# Mutating an antibody Fv against PqqD

The target was coenzyme PQQ synthesis protein D (PqqD) from Clostridium.

Target sequence: MEFQNQQLVKWECNNWYIREDKLIQICTQDGGSVILNPVFSNIWVNINYEITLEELWNKVKDSVTWNQFENTIEELKLYNLIYIIDVEDEFNLIFG

Starting Fv, numbered sequentially along each chain: VH: EVQLVESGPSLVKPSQTLSLTCSVTGDSITRGYWNWIRKFPGNKLEFMGYIKYKGITYYKPSLKSRISITRDTSKNQYFLQLNSVTAEDTATYYCARDGSGDGYLGGGALYWGQGTSVTVSS VL: DIQMTQTTSSLSASLGDGITISCRASQDILGLLNWYQQKPDGTVKLLIYYASNLLSGVPSRFSGSGSGTDYSLTISNLEQEDIATYFCQQQNDDPPTFGGGTKLEIK

A model of the two together, with the target as the first chain:
């Protein structure tokens, strides 16, 4: 992915916790749960409700590769654990 | 339940291309990692490559010059092509899918096919 | 590539015994280690992910431990169905790499 526009990454699921093994466990609305691997867990906590994709990358680039980062974002989106919105689109929703 | 079934020829001549199909039921191949893994005589396992979301592929560097992994999402199938085979490519070939969507992300290969034996011989 | 070493290629044990299979990585893999079981008929299944997390449906007599470069799989109260070859695999770096396997036999 490329940083063509300002894009915000937001947690879709806010019911999660840090396990004793330091991995993130997310509790889904259907009563299930998902455990994130160490790379996914690192990226997840750095979202902190919302952050731009560029800022998120800058926070984790010393601990994960670009390929790991891009993959994590896409997998989290595919499983509805995060969502991404353009800053322009959010502006239009608020003021349109 | 996710099921994977390998199919293709059991015998391939040296210098030819090995072509295998993995047929998937119980989930869509548009999500997750879809792997090819082989086991040599003598029980050594080798990861060969995967295809994942958006058709993105990764190949083990030692195979990169002669491997191709593709998919047909309409048939829910993905494919291995291995060019210029030699006797050293004789192995049991497995397709396998990671555990994404089953309660963990970025983890190991949860679903395996039964494997298909391929012999490279004249 | 990260090399994964299982120094014991074969183990022989009696029903009811406990055994431990060791796996060593050539560099730190941060707990991104999986254990697989391959039955004599060739079927393969995942037992443990992220070093110590038991997959649903795997008997509790299986456990995994370790960190850094050193990991182990422990099987307690061995049963006949545990006859198999056990492989470790790292997923910290691409390509994922497997150990050489440890074949378990029941005497």
């Amino acid at each position: 992915m490329e940083f063509q526009n300002q894009q915000l990454v937001k947690w879709e699921c806010n019911n999660w916790y840090i396990r004793e093994d330091k991995l993130i466990q997310i509790c889904t609305q259907d009563g299930g749960s998902v455990i994130l691997n160490p790379v996914f867990s690192n990226i997840w906590v750095n979202i902190n409700y919302e952050i731009t994709l560029e800022e998120l990358w800058n926070k984790v680039k010393d601990s994960v590769t670009w390929n790991q980062f891009e993959n994590t974002i896409e997998e989290l989106k595919l499983y509805n654990l995060i969502y991404i919105i353009d800053v322009e689109d959010e502006f239009n929703l608020i003021f349109g | 339940e996710v099921q994977l079934v390998e199919s293709g020829p059991s015998l391939v001549k040296p210098s030819q291309t090995l072509s295998l199909t993995c047929s998937v039921t119980g989930d869509s191949i548009t999500r997750g990692y879809w792997n090819w893994i082989r086991k040599f005589p003598g029980n050594k396992l080798e990861f060969m490559g995967y295809i994942k979301y958006k058709g993105i592929t990764y190949y083990k560097p030692s195979l990169k010059s002669r491997i191709s992994i593709t998919r047909d999402t309409s048939k829910n199938q993905y494919f291995l092509q291995l060019n210029s085979v030699t006797a050293e490519d004789t192995a049991t070939y497995y397709c396998a899918r990671d555990g994404s969507g089953d309660g963990y992300l970025g983890g190991g290969a949860l679903y395996w096919g039964q494997g298909t034996s391929v012999t490279v011989s004249s | 590539d990260i090399q994964m070493t299982q120094t014991t290629s074969s183990l022989s044990a009696s029903l009811g015994d406990g055994i431990t299979i060791s796996c060593r990585a050539s560099q730190d893999i941060l707990g991104l280690l999986n254990w697989y079981q391959q039955k004599p008929d060739g079927t393969v299944k995942l037992l443990i992910y992220y070093a110590s997390n038991l997959l649903s449906g795997v008997p509790s007599r299986f456990s995994g431990s370790g960190s850094g470069t050193d990991y182990s799989l422990t099987i307690s109260n061995l049963e006949q169905e545990d006859i198999a070859t056990y492989f470790c695999q790292q997923q910290n770096d691409d390509p994922p790499t497997f150990g050489g396997g440890t074949k378990l036999e029941i005497k």

Every structure, gain and loss described here was computed rather than measured.

## 1. Heavy G103W

With heavy G103W, the complex was predicted to form less readily than with the starting Fv. Heavy G103, in CDR-H3, had hydrogen-bonded backbone to backbone with I35 on a target strand. The mutant could not be placed reliably, so its contacts were unknown, but a bulky tryptophan may have obstructed that close approach. The starting Fv remained the working design.

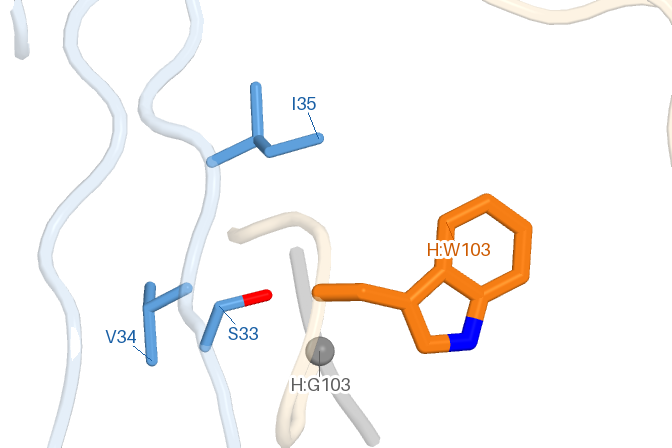
Heavy G103W is shown near target S33, V34 and I35, with the old residue gray, the new one orange and the target blue. Only one of the repeated predictions is pictured each time, with dashes for its possible hydrogen bonds; the discussion ignores those that don't recur across predictions.

## 2. Heavy R31I and light L30I

According to the prediction, the variant with heavy R31I and light L30I bound better than the working design. In CDR-H1, heavy R31 had rested against target L78 and Y79, whereas isoleucine met only Y79. In CDR-L1, light L30 had grazed target P38, and isoleucine brushed V39 as well. Heavy Y33 lost its hydrogen bond to target N71.

A compact hydrophobic residue may have suited the target's L78 and Y79 patch better than arginine, but neither mutation was tested alone. Both were carried forward.

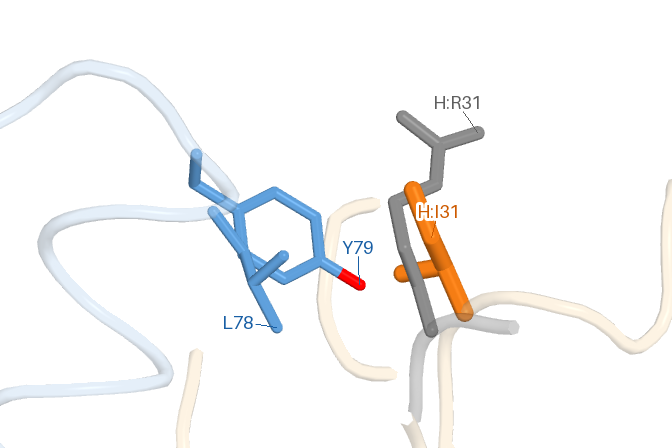
Heavy R31I is shown beside target L78 and Y79.

## 3. Heavy Y53H and heavy Y104I

Heavy Y53H with heavy Y104I made for a worse predicted binder. Heavy Y53, in CDR-H2, had lain across target E74 and L78, and the smaller histidine kept only L78. In CDR-H3, heavy Y104 had skimmed target V34 and I35, while isoleucine skimmed only I35. The backbone hydrogen bond from heavy S100 to target Y79 disappeared, as did the packing of light Y50 against target L36. Thinner coverage of the target plausibly explained the decline, and neither mutation was kept.

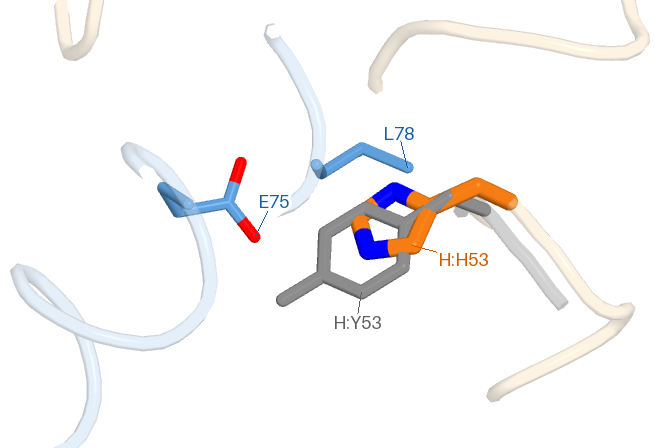
Heavy Y53H is shown with target E75 and L78, the old binder laid onto the new pose.

## 4. Heavy S100N

When the binder carried heavy S100N, its predicted affinity rose. Serine at this CDR-H3 position had packed against target Y79 and hydrogen-bonded to it through the backbone. Asparagine preserved those interactions and added a hydrogen bond to target E75, while heavy Y33 gave up its own bond to that residue. The longer amide side chain was probably better placed to donate to the carboxylate. The mutation joined the working design.

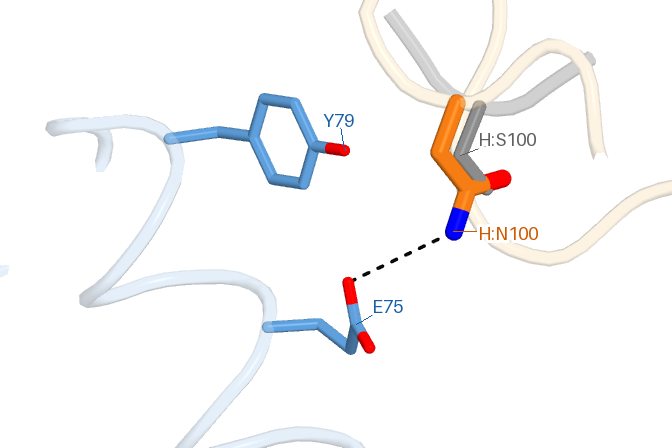
Heavy S100N is shown beside target E75 and Y79.

## 5. Heavy Y33M and light L32E

After heavy Y33M and light L32E, the complex was expected to form far less readily. In the working design, heavy Y33 of CDR-H1 was again hydrogen-bonded to target N71, and light L32 of CDR-L1 sat against target N37 and P38. No trustworthy pose emerged for the mutant. Losing the tyrosine hydroxyl or putting a charge beside the proline ring could each have been costly. Both mutations were dropped.

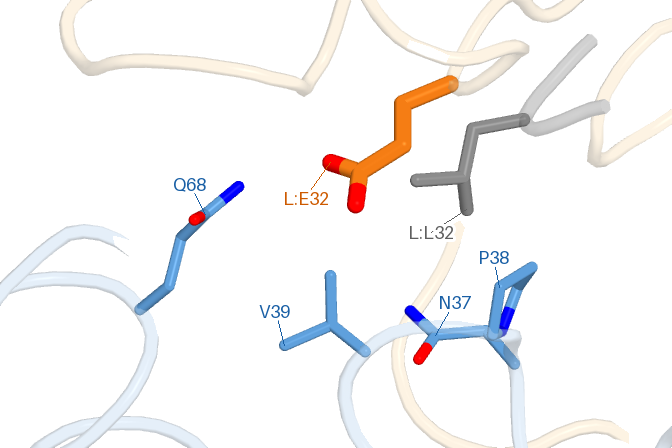
Light L32E is shown with target N37, P38, V39 and Q68.

## 6. Heavy Y53F and heavy N100L

The variant with heavy Y53F and heavy N100L was predicted to bind worse than the working design. Heavy Y53 had covered target E74, E75 and L78, but phenylalanine only grazed E75. Heavy L100 lost asparagine's contacts with target E75 and Y79 and settled against V34 instead.

The pose shifted, pulling light L32 off target N37 and P38 and breaking the backbone bond between heavy L105 and target N37. Both mutations removed polar groups that may have helped position the Fv, and neither was retained.

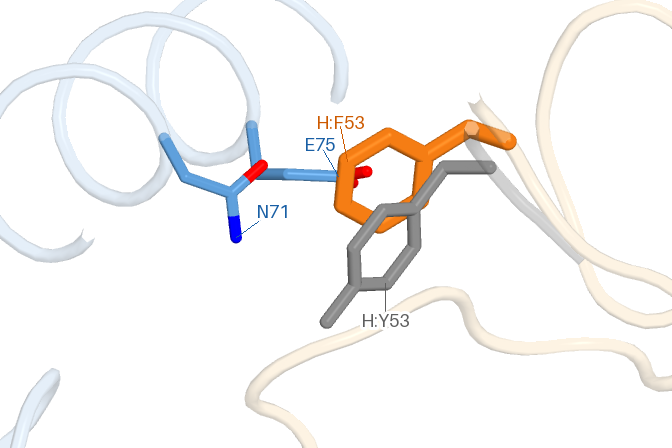
Heavy Y53F is shown with target N71 and E75, the old binder superimposed on the new pose.

## 7. Light L32S

Light L32S made for a far worse binder in the prediction. Leucine had packed against target N37 and P38, and with serine the Fv had no dependable placement. Because this mutation stood alone, it showed that the position mattered, presumably because a small polar side chain could not replace leucine's nonpolar surface against proline. The leucine stayed.

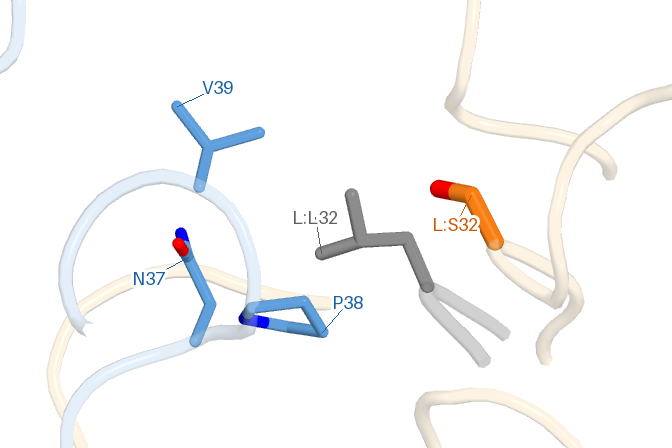
Light L32S is shown near target N37, P38 and V39.

## 8. Heavy Y104R and light L32T

With heavy Y104R and light L32T, computed affinity fell sharply. Heavy Y104 had lightly touched target V34 and I35, and light L32 had leaned on target N37 and P38. The new pose was too uncertain to interpret. Threonine may have shared serine's shortcomings, although the arginine could also have contributed. The working design was unchanged.

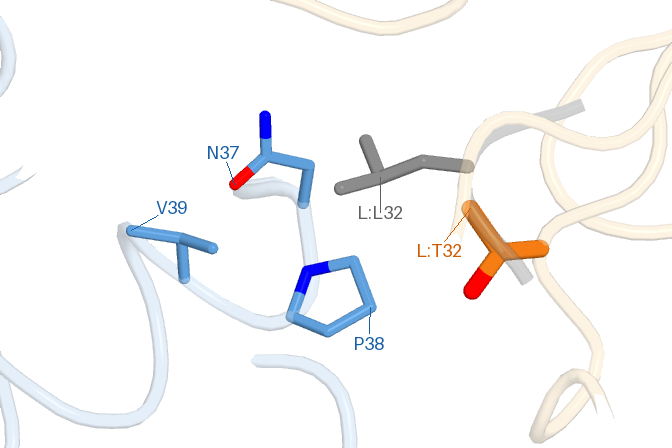
Light L32T is shown near target N37, P38 and V39.

## 9. Heavy I56K and light N53L

With heavy I56K and light N53L, the complex was predicted to form more readily. Heavy I56, in CDR-H2, had made no lasting contact, whereas lysine formed a salt bridge with target E74. In CDR-L2, light N53L exchanged a hydrogen bond to target R19 for packing against target I35.

Heavy K52 also gained a salt bridge to target E74, and light Y50 a hydrogen bond to the backbone of target I35. Charge pairing, nonpolar packing or both apparently outweighed a potentially repulsive approach of heavy D98 to target E75. Both mutations entered the working design.

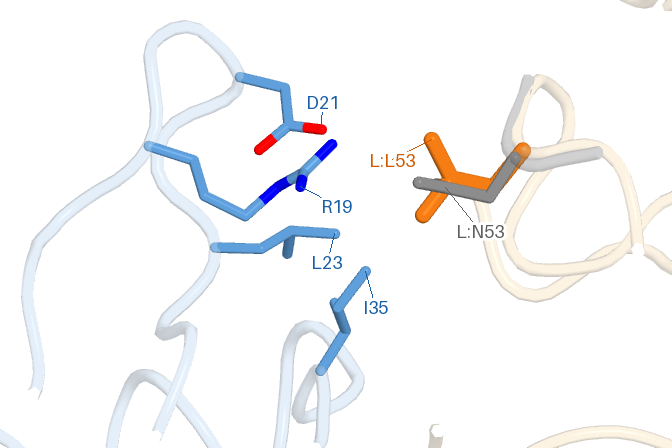
Light N53L is shown with target R19, D21, L23 and I35.

## 10. Heavy K52A and light L32V

According to the prediction, the variant with heavy K52A and light L32V bound far worse than the working design. Alanine in CDR-H2 lost lysine's hydrogen bond to target N71 and its salt bridge with E74. Valine only brushed target P38, where leucine had packed against N37 and P38.

The Fv shifted: heavy I31 moved from target Y79 toward E74 and E75, and the backbone of heavy G32 bonded to target N71. Heavy Y33 and Y53 left target E75 and L78, respectively. Either shortened side chain might have loosened an anchor, and both were rejected.

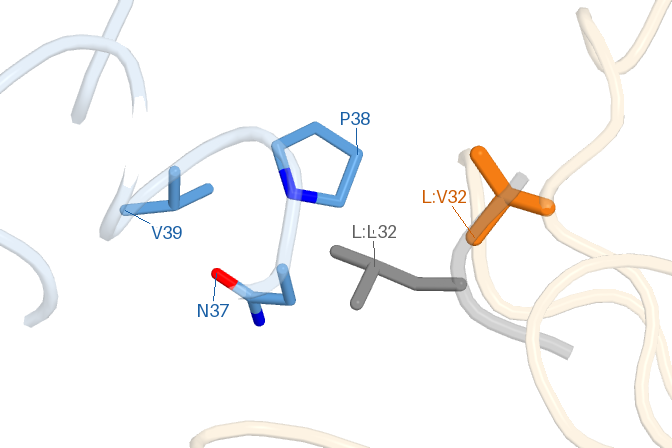
Light L32V is shown beside target N37, P38 and V39.

## 11. Heavy Y33H and heavy N100K

Heavy Y33H with heavy N100K gave a worse modelled binder. Histidine kept tyrosine's packing against target E75 and added a hydrogen bond to N71. Lysine still lay against target Y79 but lost asparagine's hydrogen bonds to E75 and Y79, forming no salt bridge in return. Heavy L105 also left target V34. These losses seemingly mattered more than the new bond or the separation of heavy D98 from target E75. Neither mutation was kept.

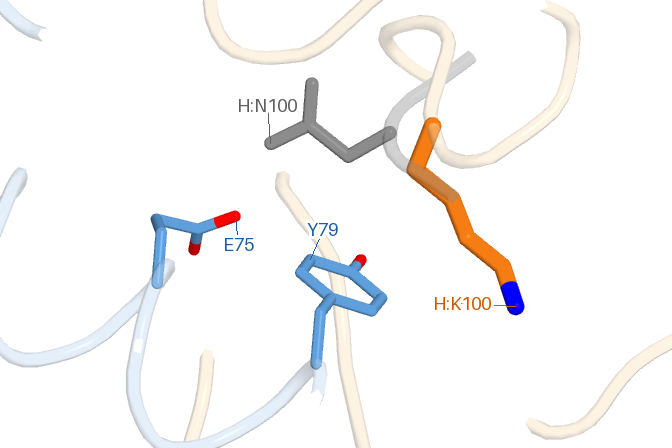
Heavy N100K is shown beside target E75 and Y79.

## 12. Heavy Y104R

When the binder carried heavy Y104R alone, its predicted affinity fell steeply. Arginine grazed target V34 and I35 just as tyrosine had, so the local contacts did not explain the result. Elsewhere in the loop, heavy N100 lost its hydrogen bond to target E75 and its backbone bond to Y79, though it bonded to Y79 in another way. Heavy D98 no longer lay close to target E75. The tyrosine may have supported the shape of CDR-H3, and it was retained.

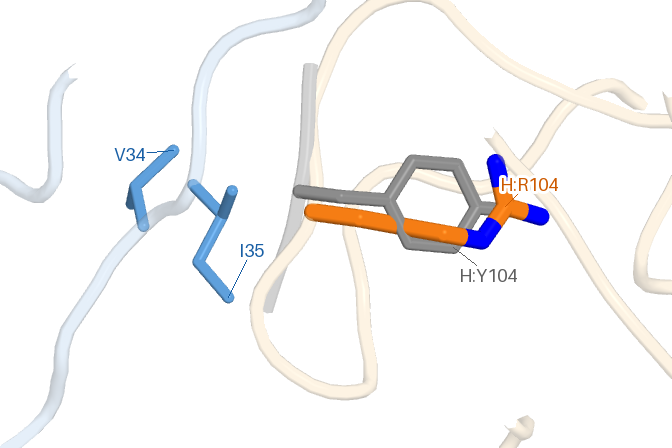
Heavy Y104R is shown near target V34 and I35.

## 13. Heavy I31L and heavy N100G

After heavy I31L and heavy N100G, the complex was expected to form far less readily. Heavy I31 had by now been packing against target L78 and Y79, and leucine reached only L78. Glycine kept the backbone bond to target Y79 but had no side chain to pack against it or bond to E75. Heavy D98 again parted from target E75. Reduced packing on target Y79 and a more flexible loop were plausible causes of the decline. Both mutations were discarded.

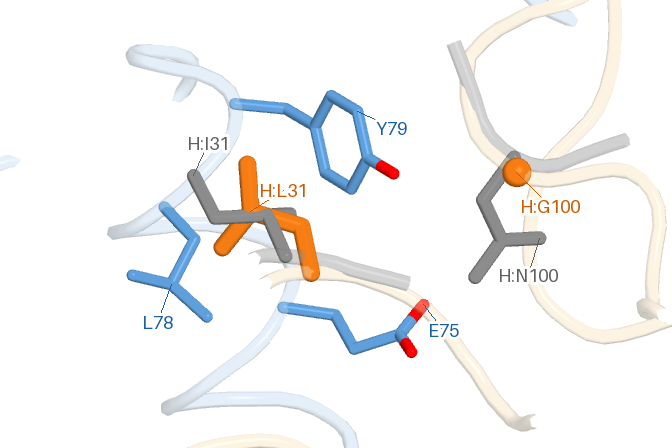
Heavy N100G and heavy I31L are shown with target E75, L78 and Y79.

## 14. Heavy N100S and light L53N

The variant with heavy N100S and light L53N, both reversions, was predicted to bind far worse than the working design. Serine here reproduced asparagine's contacts with target E75 and Y79, and heavy Y33 gained a hydrogen bond to target E75. Light N53 abandoned target I35 to bond with R19, while light Y50 lost its hydrogen bonds to the target backbone at I35 and N37. The contacts pointed toward the light chain mutation, though the pairing prevented firm attribution. Neither reversion was adopted.

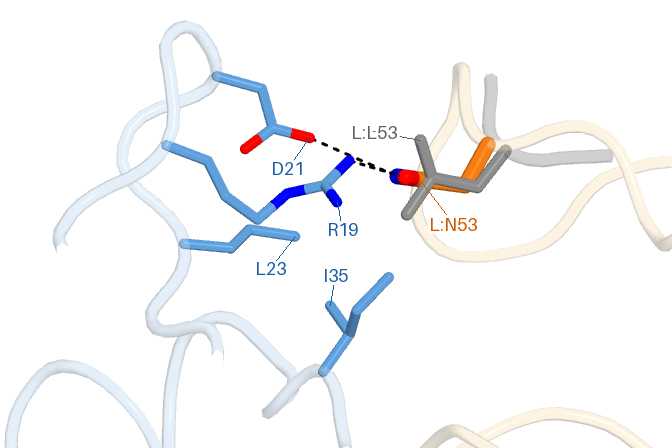
Light L53N is shown with target R19, D21, L23 and I35.

## 15. Heavy Y53N and light L53F

Heavy Y53N with light L53F made for a far worse predicted binder. Heavy N53 scarcely reached target L78, where tyrosine had covered E74 and L78. Light F53 rested on target L23 instead of I35, and heavy D98 lost its proximity to target E75. The asparagine was perhaps too small for its site, or the phenylalanine too large. The working design stood.

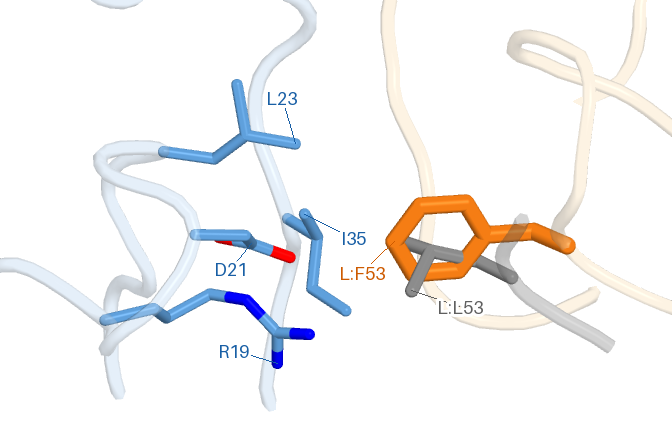
Light L53F is shown with target R19, D21, L23 and I35.

## The final design and what PqqD wanted

Design 9 was the best overall and was predicted to bind far better than the starting Fv, with a confidently modelled interface. It carried heavy R31I, I56K and S100N, and light L30I and N53L.

Final sequence: VH: EVQLVESGPSLVKPSQTLSLTCSVTGDSITIGYWNWIRKFPGNKLEFMGYIKYKGKTYYKPSLKSRISITRDTSKNQYFLQLNSVTAEDTATYYCARDGNGDGYLGGGALYWGQGTSVTVSS VL: DIQMTQTTSSLSASLGDGITISCRASQDIIGLLNWYQQKPDGTVKLLIYYASLLLSGVPSRFSGSGSGTDYSLTISNLEQEDIATYFCQQQNDDPPTFGGGTKLEIK

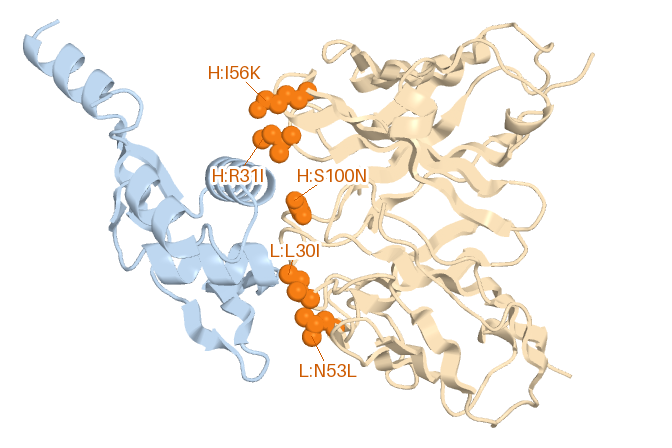
The whole final complex is shown with the target pale blue, the binder pale orange and the mutated side chains as orange spheres.

Along the target helix from N71 to Y79, the predictions favored lysines at heavy 52 and 56 to pair with target E74, and asparagine at heavy 100 to bond with target E75 and Y79. Isoleucine at heavy 31 and tyrosine at heavy 53 supplied packing around target L78 and Y79, with heavy Y33 against target E75.

Around target V34 to F40, they favored backbone pairing through heavy G103 and L105, with nonpolar packing from leucines at light 32 and 53. Heavy L105 and light Y50 packed extensively here, although neither was mutated.

The predictions disfavored tryptophan at heavy 103, serine at light 32 and arginine in place of heavy Y104, despite that tyrosine's faint contacts. With less certainty, because the mutations came in pairs, they also argued against other small or charged residues at light 32, against shortening heavy K52 or Y53, and against replacing heavy N100 or light L53.